Side-chain replacements in a nanobody designed against a glutaredoxin domain-containing protein

The target is a bacterial glutaredoxin domain-containing protein: MTQPKQYIIYSTPTCGYCRLLKDWLTEQGVAFENVDVAMDPKRGQEMIQKTGQMGVPVSLITLADNREEIILGFDQRRIAALLGLPR

The starting nanobody, numbered sequentially along its chain, is: QVQLQESGGGLVQAGGSLRLSCAVSGSPVSSYVNDWYRQAPGKQRELVASLFRDGNTAYADSVKGRFTITRDNAKNTVYLQMNSLKPEDTAVYYCHANESGGGFILLGSYYWGQGTQVTVSS

This is the structural model for those sequences.
């Protein structure tokens, strides 16, 4: 497993996929910062500008080599591949 | 417009069963992540169960093995089957829906029911 330099999750408290993602990352020992876009409209607009869409969760990942990756949804296979986690 | 209406609550003795219904109007229930929440007096609202578009489910630890969330697309209704009820299950139960895509829900497209009371006597 490769820890990212930063992992930001844009989410809302009542988002089921957001809960699944956070539970899975916690189980895998991956640290992340949660951004509640229902309570922070500016961070919600930031997400929409970065992704061109209004869905959550959104993962903004800065990898150890400083590459930034943006992933829409609980895309477990893709996130696991980026971080070297079990599939 | 989308509306959620709960029914099926009531008074039941410990060890008994109830089935809650959440009728969805104005949109296909299959377009949503469907949840049940509950709120006991003096406590914060807590997630009880979720049913995802792919049929996957998630449950709070306190209800695993006793409660089952299901969906009937033909009746456009979400159910919560509650077995082996305990006094600690006493709460107002709310259904909740988020419109969803593949692995995500859409911001601003969520709905709450008004709640149904479940009271479990010892």
């Amino acid at each position: 497993m490769t820890q990212p330099k930063q992992y930001i999750i844009y989410s809302t408290p009542t988002c089921g996929y957001c809960r699944l993602l956070k539970d899975w990352l916690t189980e895998q020992g991956v640290a992340f910062e949660n951004v509640d876009v229902a309570m922070d409209p500016k961070r919600g607009q930031e997400m929409i500008q970065k992704t061109g869409q209004m869905g959550v969760p959104v993962s903004l990942i800065t990898l150890a080599d400083n590459r930034e990756e943006i992933i829409l949804g609980f895309d477990q296979r893709r996130i696991a591949a980026l971080l070297g986690l079990p599939r | 417009q989308v509306q959620l209406q709960e029914s099926g609550g009531g008074l039941v003795q410990a060890g008994g069963s109830l089935r809650l219904s959440c009728a969805v109007s104005g949109s296909p229930v299959s377009s949503y992540v469907n949840d049940w929440y509950r709120q006991a007096p003096g406590k914060q609202r807590e997630l009880v169960a979720s049913l995802f578009r792919d049929g996957n489910t998630a449950y709070a630890d306190s209800v695993k093995g006793r409660f089952t969330i299901t969906r009937d697309n033909a009746k456009n209704t979400v159910y919560l089957q509650m077995n082996s009820l305990k006094p600690e299950d006493t709460a107002v139960y709310y259904c909740h829906a988020n419109e969803s895509g593949g692995g995500f829900i859409l911001l601003g497209s969520y709905y709450w029911g008004q709640g149904t009371q479940v009271t479990v006597s010892s």

All structures and outcomes here are computed predictions, and none has been tested by experiment.

The first trial makes the replacement I105→M in the binder's CDR3. In brief, predicted binding is far worse than for the starting design, which remains the reference. I105 rests against target C15 and V56 and forms a backbone hydrogen bond with V56, whereas the methionine variant cannot be placed reliably. The site may prefer a compact, β-branched side chain to a long, flexible one.

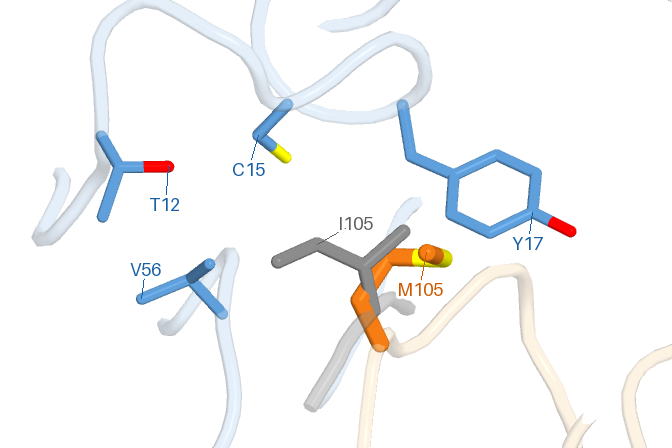
I105→M is shown near target T12, C15, Y17 and V56, with the old side chain gray, the new one orange and target residues blue. In every panel, a dashed line is a polar contact in that particular model; the text goes by what most predictions agree on, which may be fewer bonds.

Carrying R53→P in CDR2, the binder is predicted to bind far more strongly, and it becomes the reference. Both arginine and proline merely graze target Y17, so the contacts do not explain the gain. Proline may stiffen the loop beside binder F52, which lies against target G16, Y17 and L20.

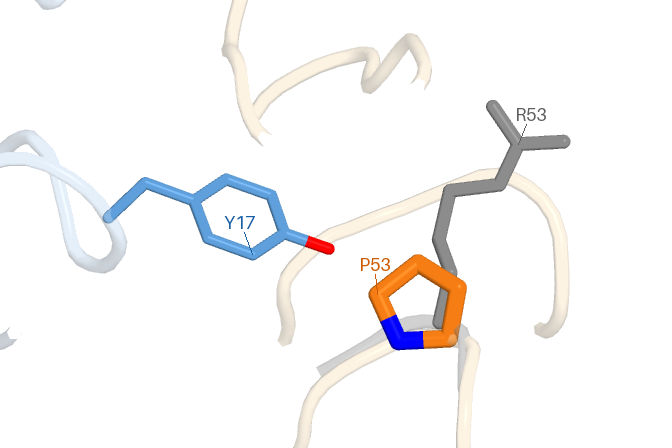
R53→P is shown beside target Y17.

According to the prediction, the variant with H96→P and L107→I in CDR3 binds far worse than the reference. H96 only brushes target T14, while L107 sits against target V37, M54 and V56, its backbone hydrogen-bonded to M54. The variant has no dependable pose. Proline could distort the loop's base, or isoleucine could fit the hydrophobic patch poorly; the trial cannot distinguish these.

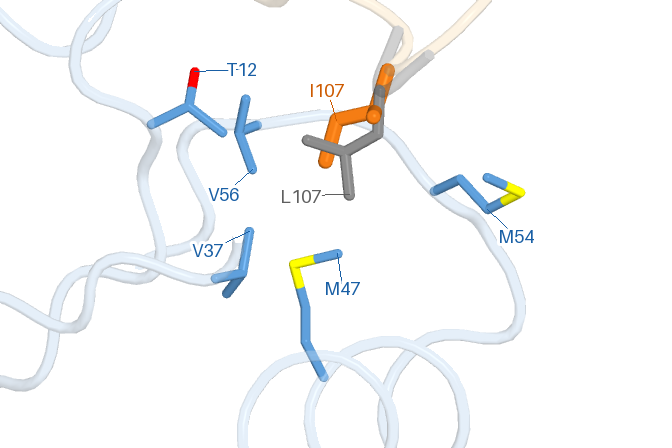
L107→I is shown with target T12, V37, M47, M54 and V56.

On this prediction, F104→H in CDR3 would make binding weaker. Phenylalanine lies against target G55 and L72, and histidine retains only L72. A smaller, more polar ring probably covers this surface less well, and F104 stays.

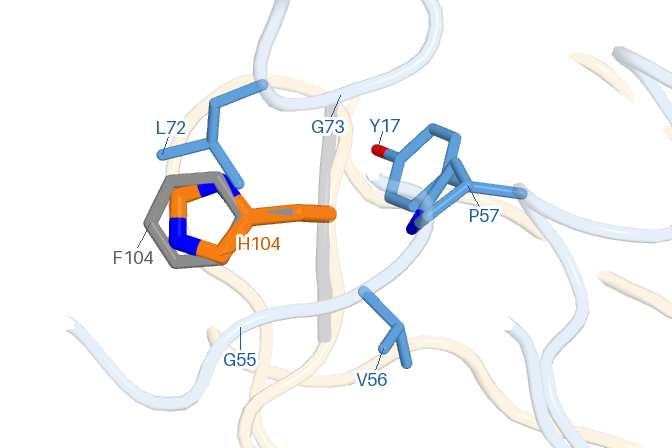
F104→H is shown among target residues including G55 and L72.

For S100→N in CDR3, the predicted verdict is far worse. Serine has only a glancing contact with target Y17, yet with asparagine no reliable binding mode emerges. So slight a contact does not explain the loss, although the loop may lack room for a larger side chain.

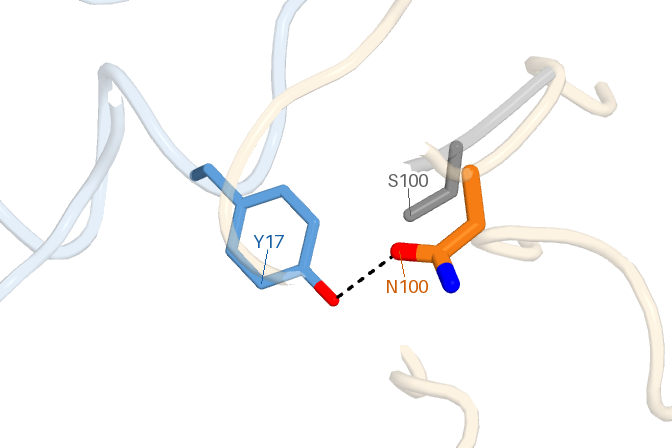
S100→N is shown beside target Y17.

Carrying A58→R in CDR2 and S100→A in CDR3, the binder is expected to bind more strongly than the reference. A58 scarcely reaches target L20, whereas arginine rests against it, plausibly through its long aliphatic stem. A100, like serine, just skims target Y17. The new contact points to R58, but neither replacement is tested alone, and both are carried forward.

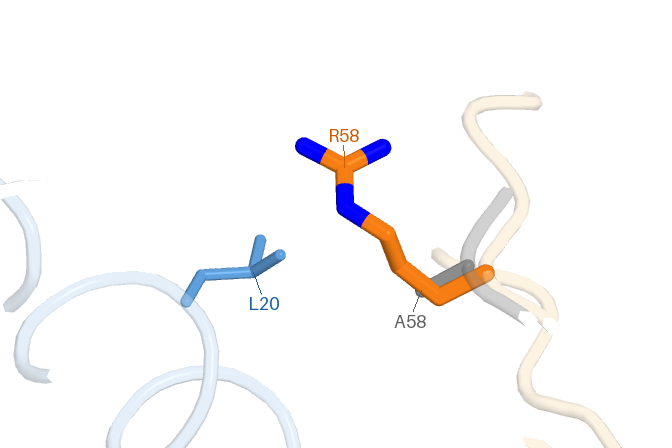
A58→R is shown beside target L20.

According to the prediction, the variant with I105→D and L106→N in CDR3 binds far worse than the reference. D105 loses the packing on target C15 and V56 and the backbone bond to V56, and merely grazes G55. N106 gives up leucine's light contact with target M54 and G55, and binder L107 loses its backbone bond to M54. A charge in a hydrophobic site is a likely cause, though N106 may contribute.

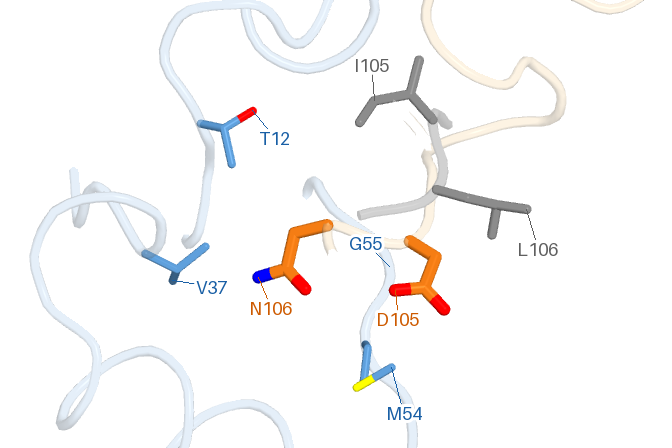
I105→D and L106→N are shown near target T12, V37, M54 and G55, with the old binder laid onto the new pose.

On this prediction, G101→I with I105→V in CDR3 would make binding weaker, so neither is kept. I101 loses glycine's faint contact with target Y17. V105 keeps the backbone bond to target V56 but packs against C15 and Y17, while binder F104 trades target L72 for V56 and G73. The loop may need the flexibility of G101, but the two effects are not separated.

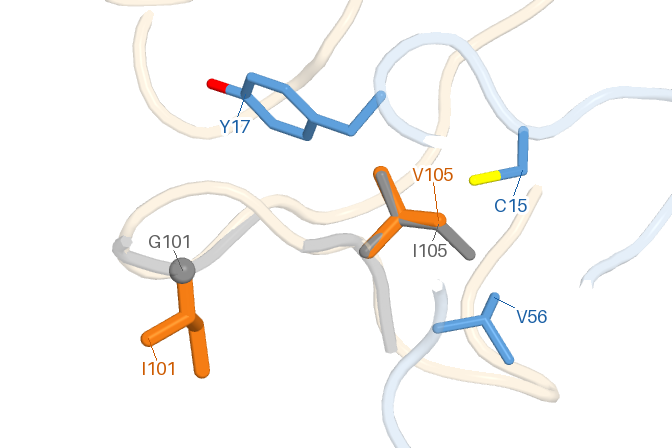
I105→V and G101→I are shown with target C15, Y17 and V56.

Summed up briefly, N56→I in CDR2 with F104→D in CDR3 is predicted to be far worse. Binder I56 brushes target L20, where asparagine has no stable contact, and D104 leaves target G55 and L72 for M54. The pose shifts: binder G103 moves its backbone bond from target F74 to G55, binder Y37 loses its hydrogen bond to target R19, and I105 leaves target C15. New packing of binder P53 on target Y17 and binder H96 on target T14 does not compensate. Exchanging a ring for a charge plausibly drives the shift, though this is not isolated.

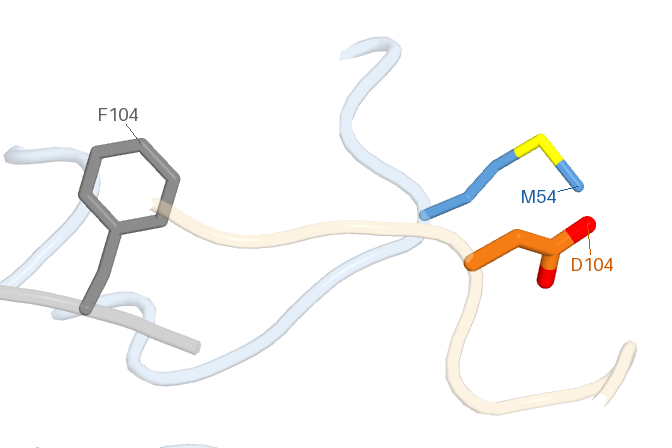
F104→D is shown beside target M54, with the old binder laid onto the new pose.

Carrying F52→A in CDR2 and F104→L in CDR3, the binder is predicted to be far weaker than the reference. F52 covers target G16, Y17 and L20, and F104 covers G55 and L72. Without these rings the binder finds no convincing placement, perhaps because two separate hydrophobic anchors are weakened together.

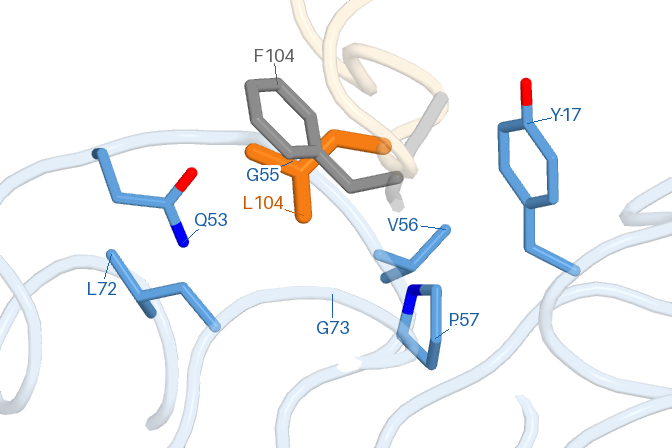
F104→L is shown among target residues including G55, V56, L72 and G73.

According to the prediction, the variant with P53→G in CDR2 and L107→F in CDR3 binds far worse than the reference. Glycine grazes target Y17 as proline does. F107 keeps leucine's contacts and adds target T12 and M47, and binder I105 gains target Y17, so lost contacts cannot explain the result. Glycine may loosen CDR2, or the ring may crowd its site.

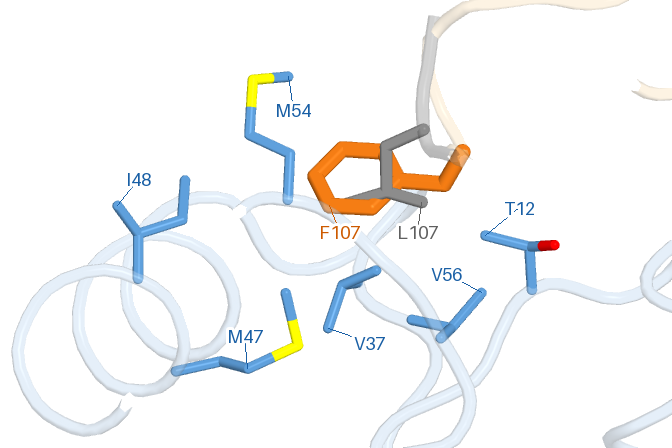
L107→F is shown among target residues including T12, V37, M47, M54 and V56.

On this prediction, N56→G in CDR2 would leave binding about the same. Neither residue makes lasting contact with the target, which suggests that this side chain contributes little. The reference keeps N56.

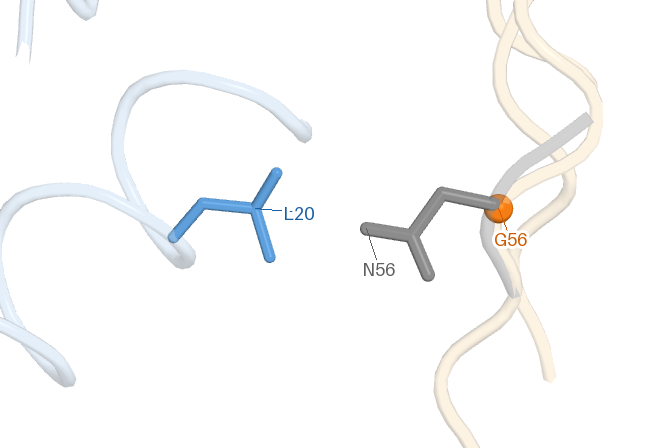
N56→G is shown near target L20.

In a word, the predicted outcome of N98→H in CDR3 is worse. Asparagine lightly touches target T14 and C15, and histidine adds an equally faint contact with T12. These contacts give no clear reason, although the ring may be awkward to accommodate. N98 is retained.

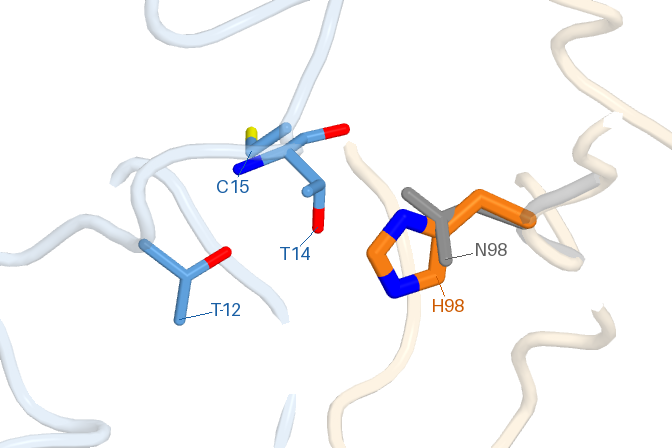
N98→H is shown with target T12, T14 and C15.

Carrying F104→L alone, the binder is expected to be far weaker than the reference. Leucine keeps target G55 and L72 and adds V56 and G73, while the neighboring binder I105 shifts its packing from target V56 to Y17. Hydrophobicity thus seems insufficient at position 104. A flat ring may be what matters, which would fit the milder loss with histidine.

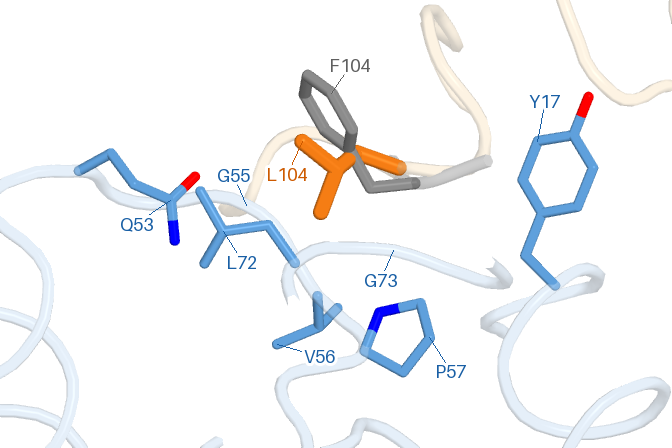
F104→L is shown with target residues including Y17, G55, V56, L72 and G73.

According to the prediction, the variant with V33→I in CDR1 and I105→V in CDR3 binds about as well as the reference, which stays unchanged. I33 adds target G16 to the existing contact with Y17. V105 keeps target C15 and the backbone bond to V56, but no longer packs against V56. Both replacements may be tolerated, or their effects may cancel.

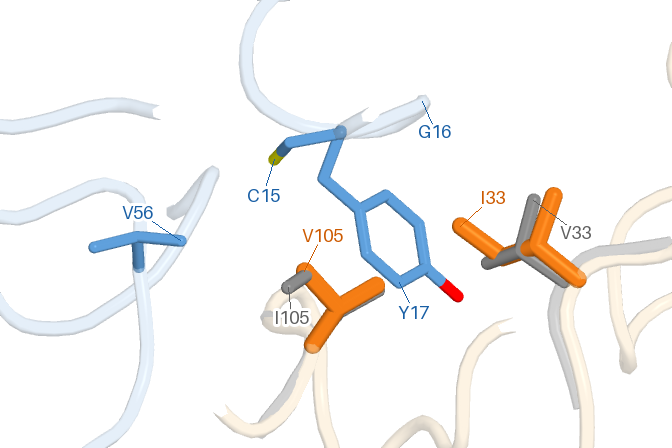
I105→V and V33→I are shown with target C15, G16, Y17 and V56.

On this prediction, I105→V with Y110→E in CDR3 would make binding stronger, and both enter the reference. Y110 has no stable target contact, whereas glutamate hydrogen-bonds to target T14, and binder framework residue W112 now rests against T14 too. V105 packs against target C15 and Y17, in place of C15 and V56, and keeps its backbone bond. Since the other pairs containing V105 bring no gain, E110 is the likelier source, its carboxylate suiting a threonine hydroxyl, but it is not tested alone.

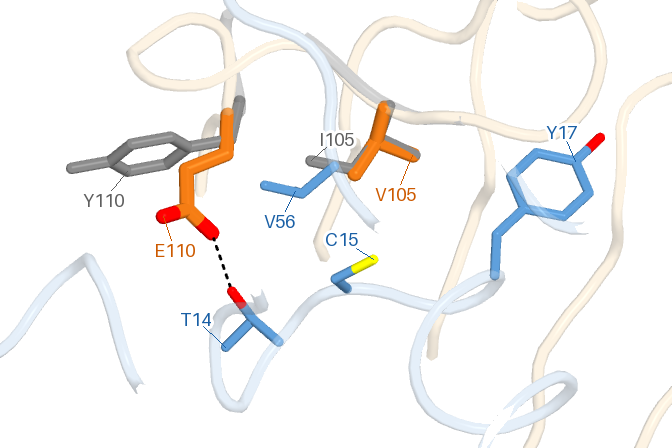
I105→V and Y110→E are shown with target T14, C15, Y17 and V56.

The best design overall carries R53→P, A58→R, S100→A, I105→V and Y110→E. Its interface is modelled with confidence, and it is predicted to bind far better than the starting design.

Its sequence is: QVQLQESGGGLVQAGGSLRLSCAVSGSPVSSYVNDWYRQAPGKQRELVASLFPDGNTRYADSVKGRFTITRDNAKNTVYLQMNSLKPEDTAVYYCHANEAGGGFVLLGSEYWGQGTQVTVSS

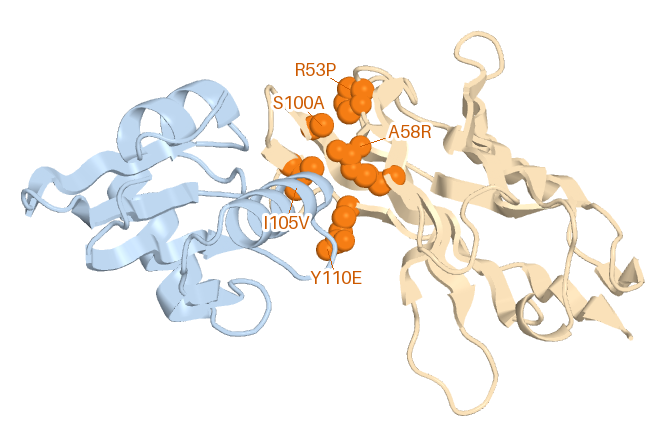
The whole final complex is shown with the target pale blue, the binder pale orange and the side chains that differ from the start as orange spheres.

The predictions favor a binder whose CDR3 pairs with the target backbone, through bonds from binder positions 103, 105 and 107 to target F74, V56 and M54, respectively. Along this stretch they favor phenylalanine at 104, a β-branched hydrophobic residue at 105 and leucine at 107, although alternatives at 107 appear only in paired replacements. Elsewhere, binder V33 and F52 supply nonpolar surface for target Y17. Target R19 is held by a salt bridge from binder D35, hydrogen bonds from Y37 and S50, and packing from L47, none of which is varied.

Around this core, the predictions favor proline at binder position 53 and, on evidence from pairs, arginine at 58, a small residue at 100 and glutamate at 110 to reach target T14. They disfavor methionine at 105, leucine or histidine at 104, histidine at 98 and asparagine at 100, as well as the pairs that put aspartate at 104 or 105 or remove F52 or G101. Additional contacts alone do not ensure stronger predicted binding, and side-chain shape and loop conformation appear to matter as well.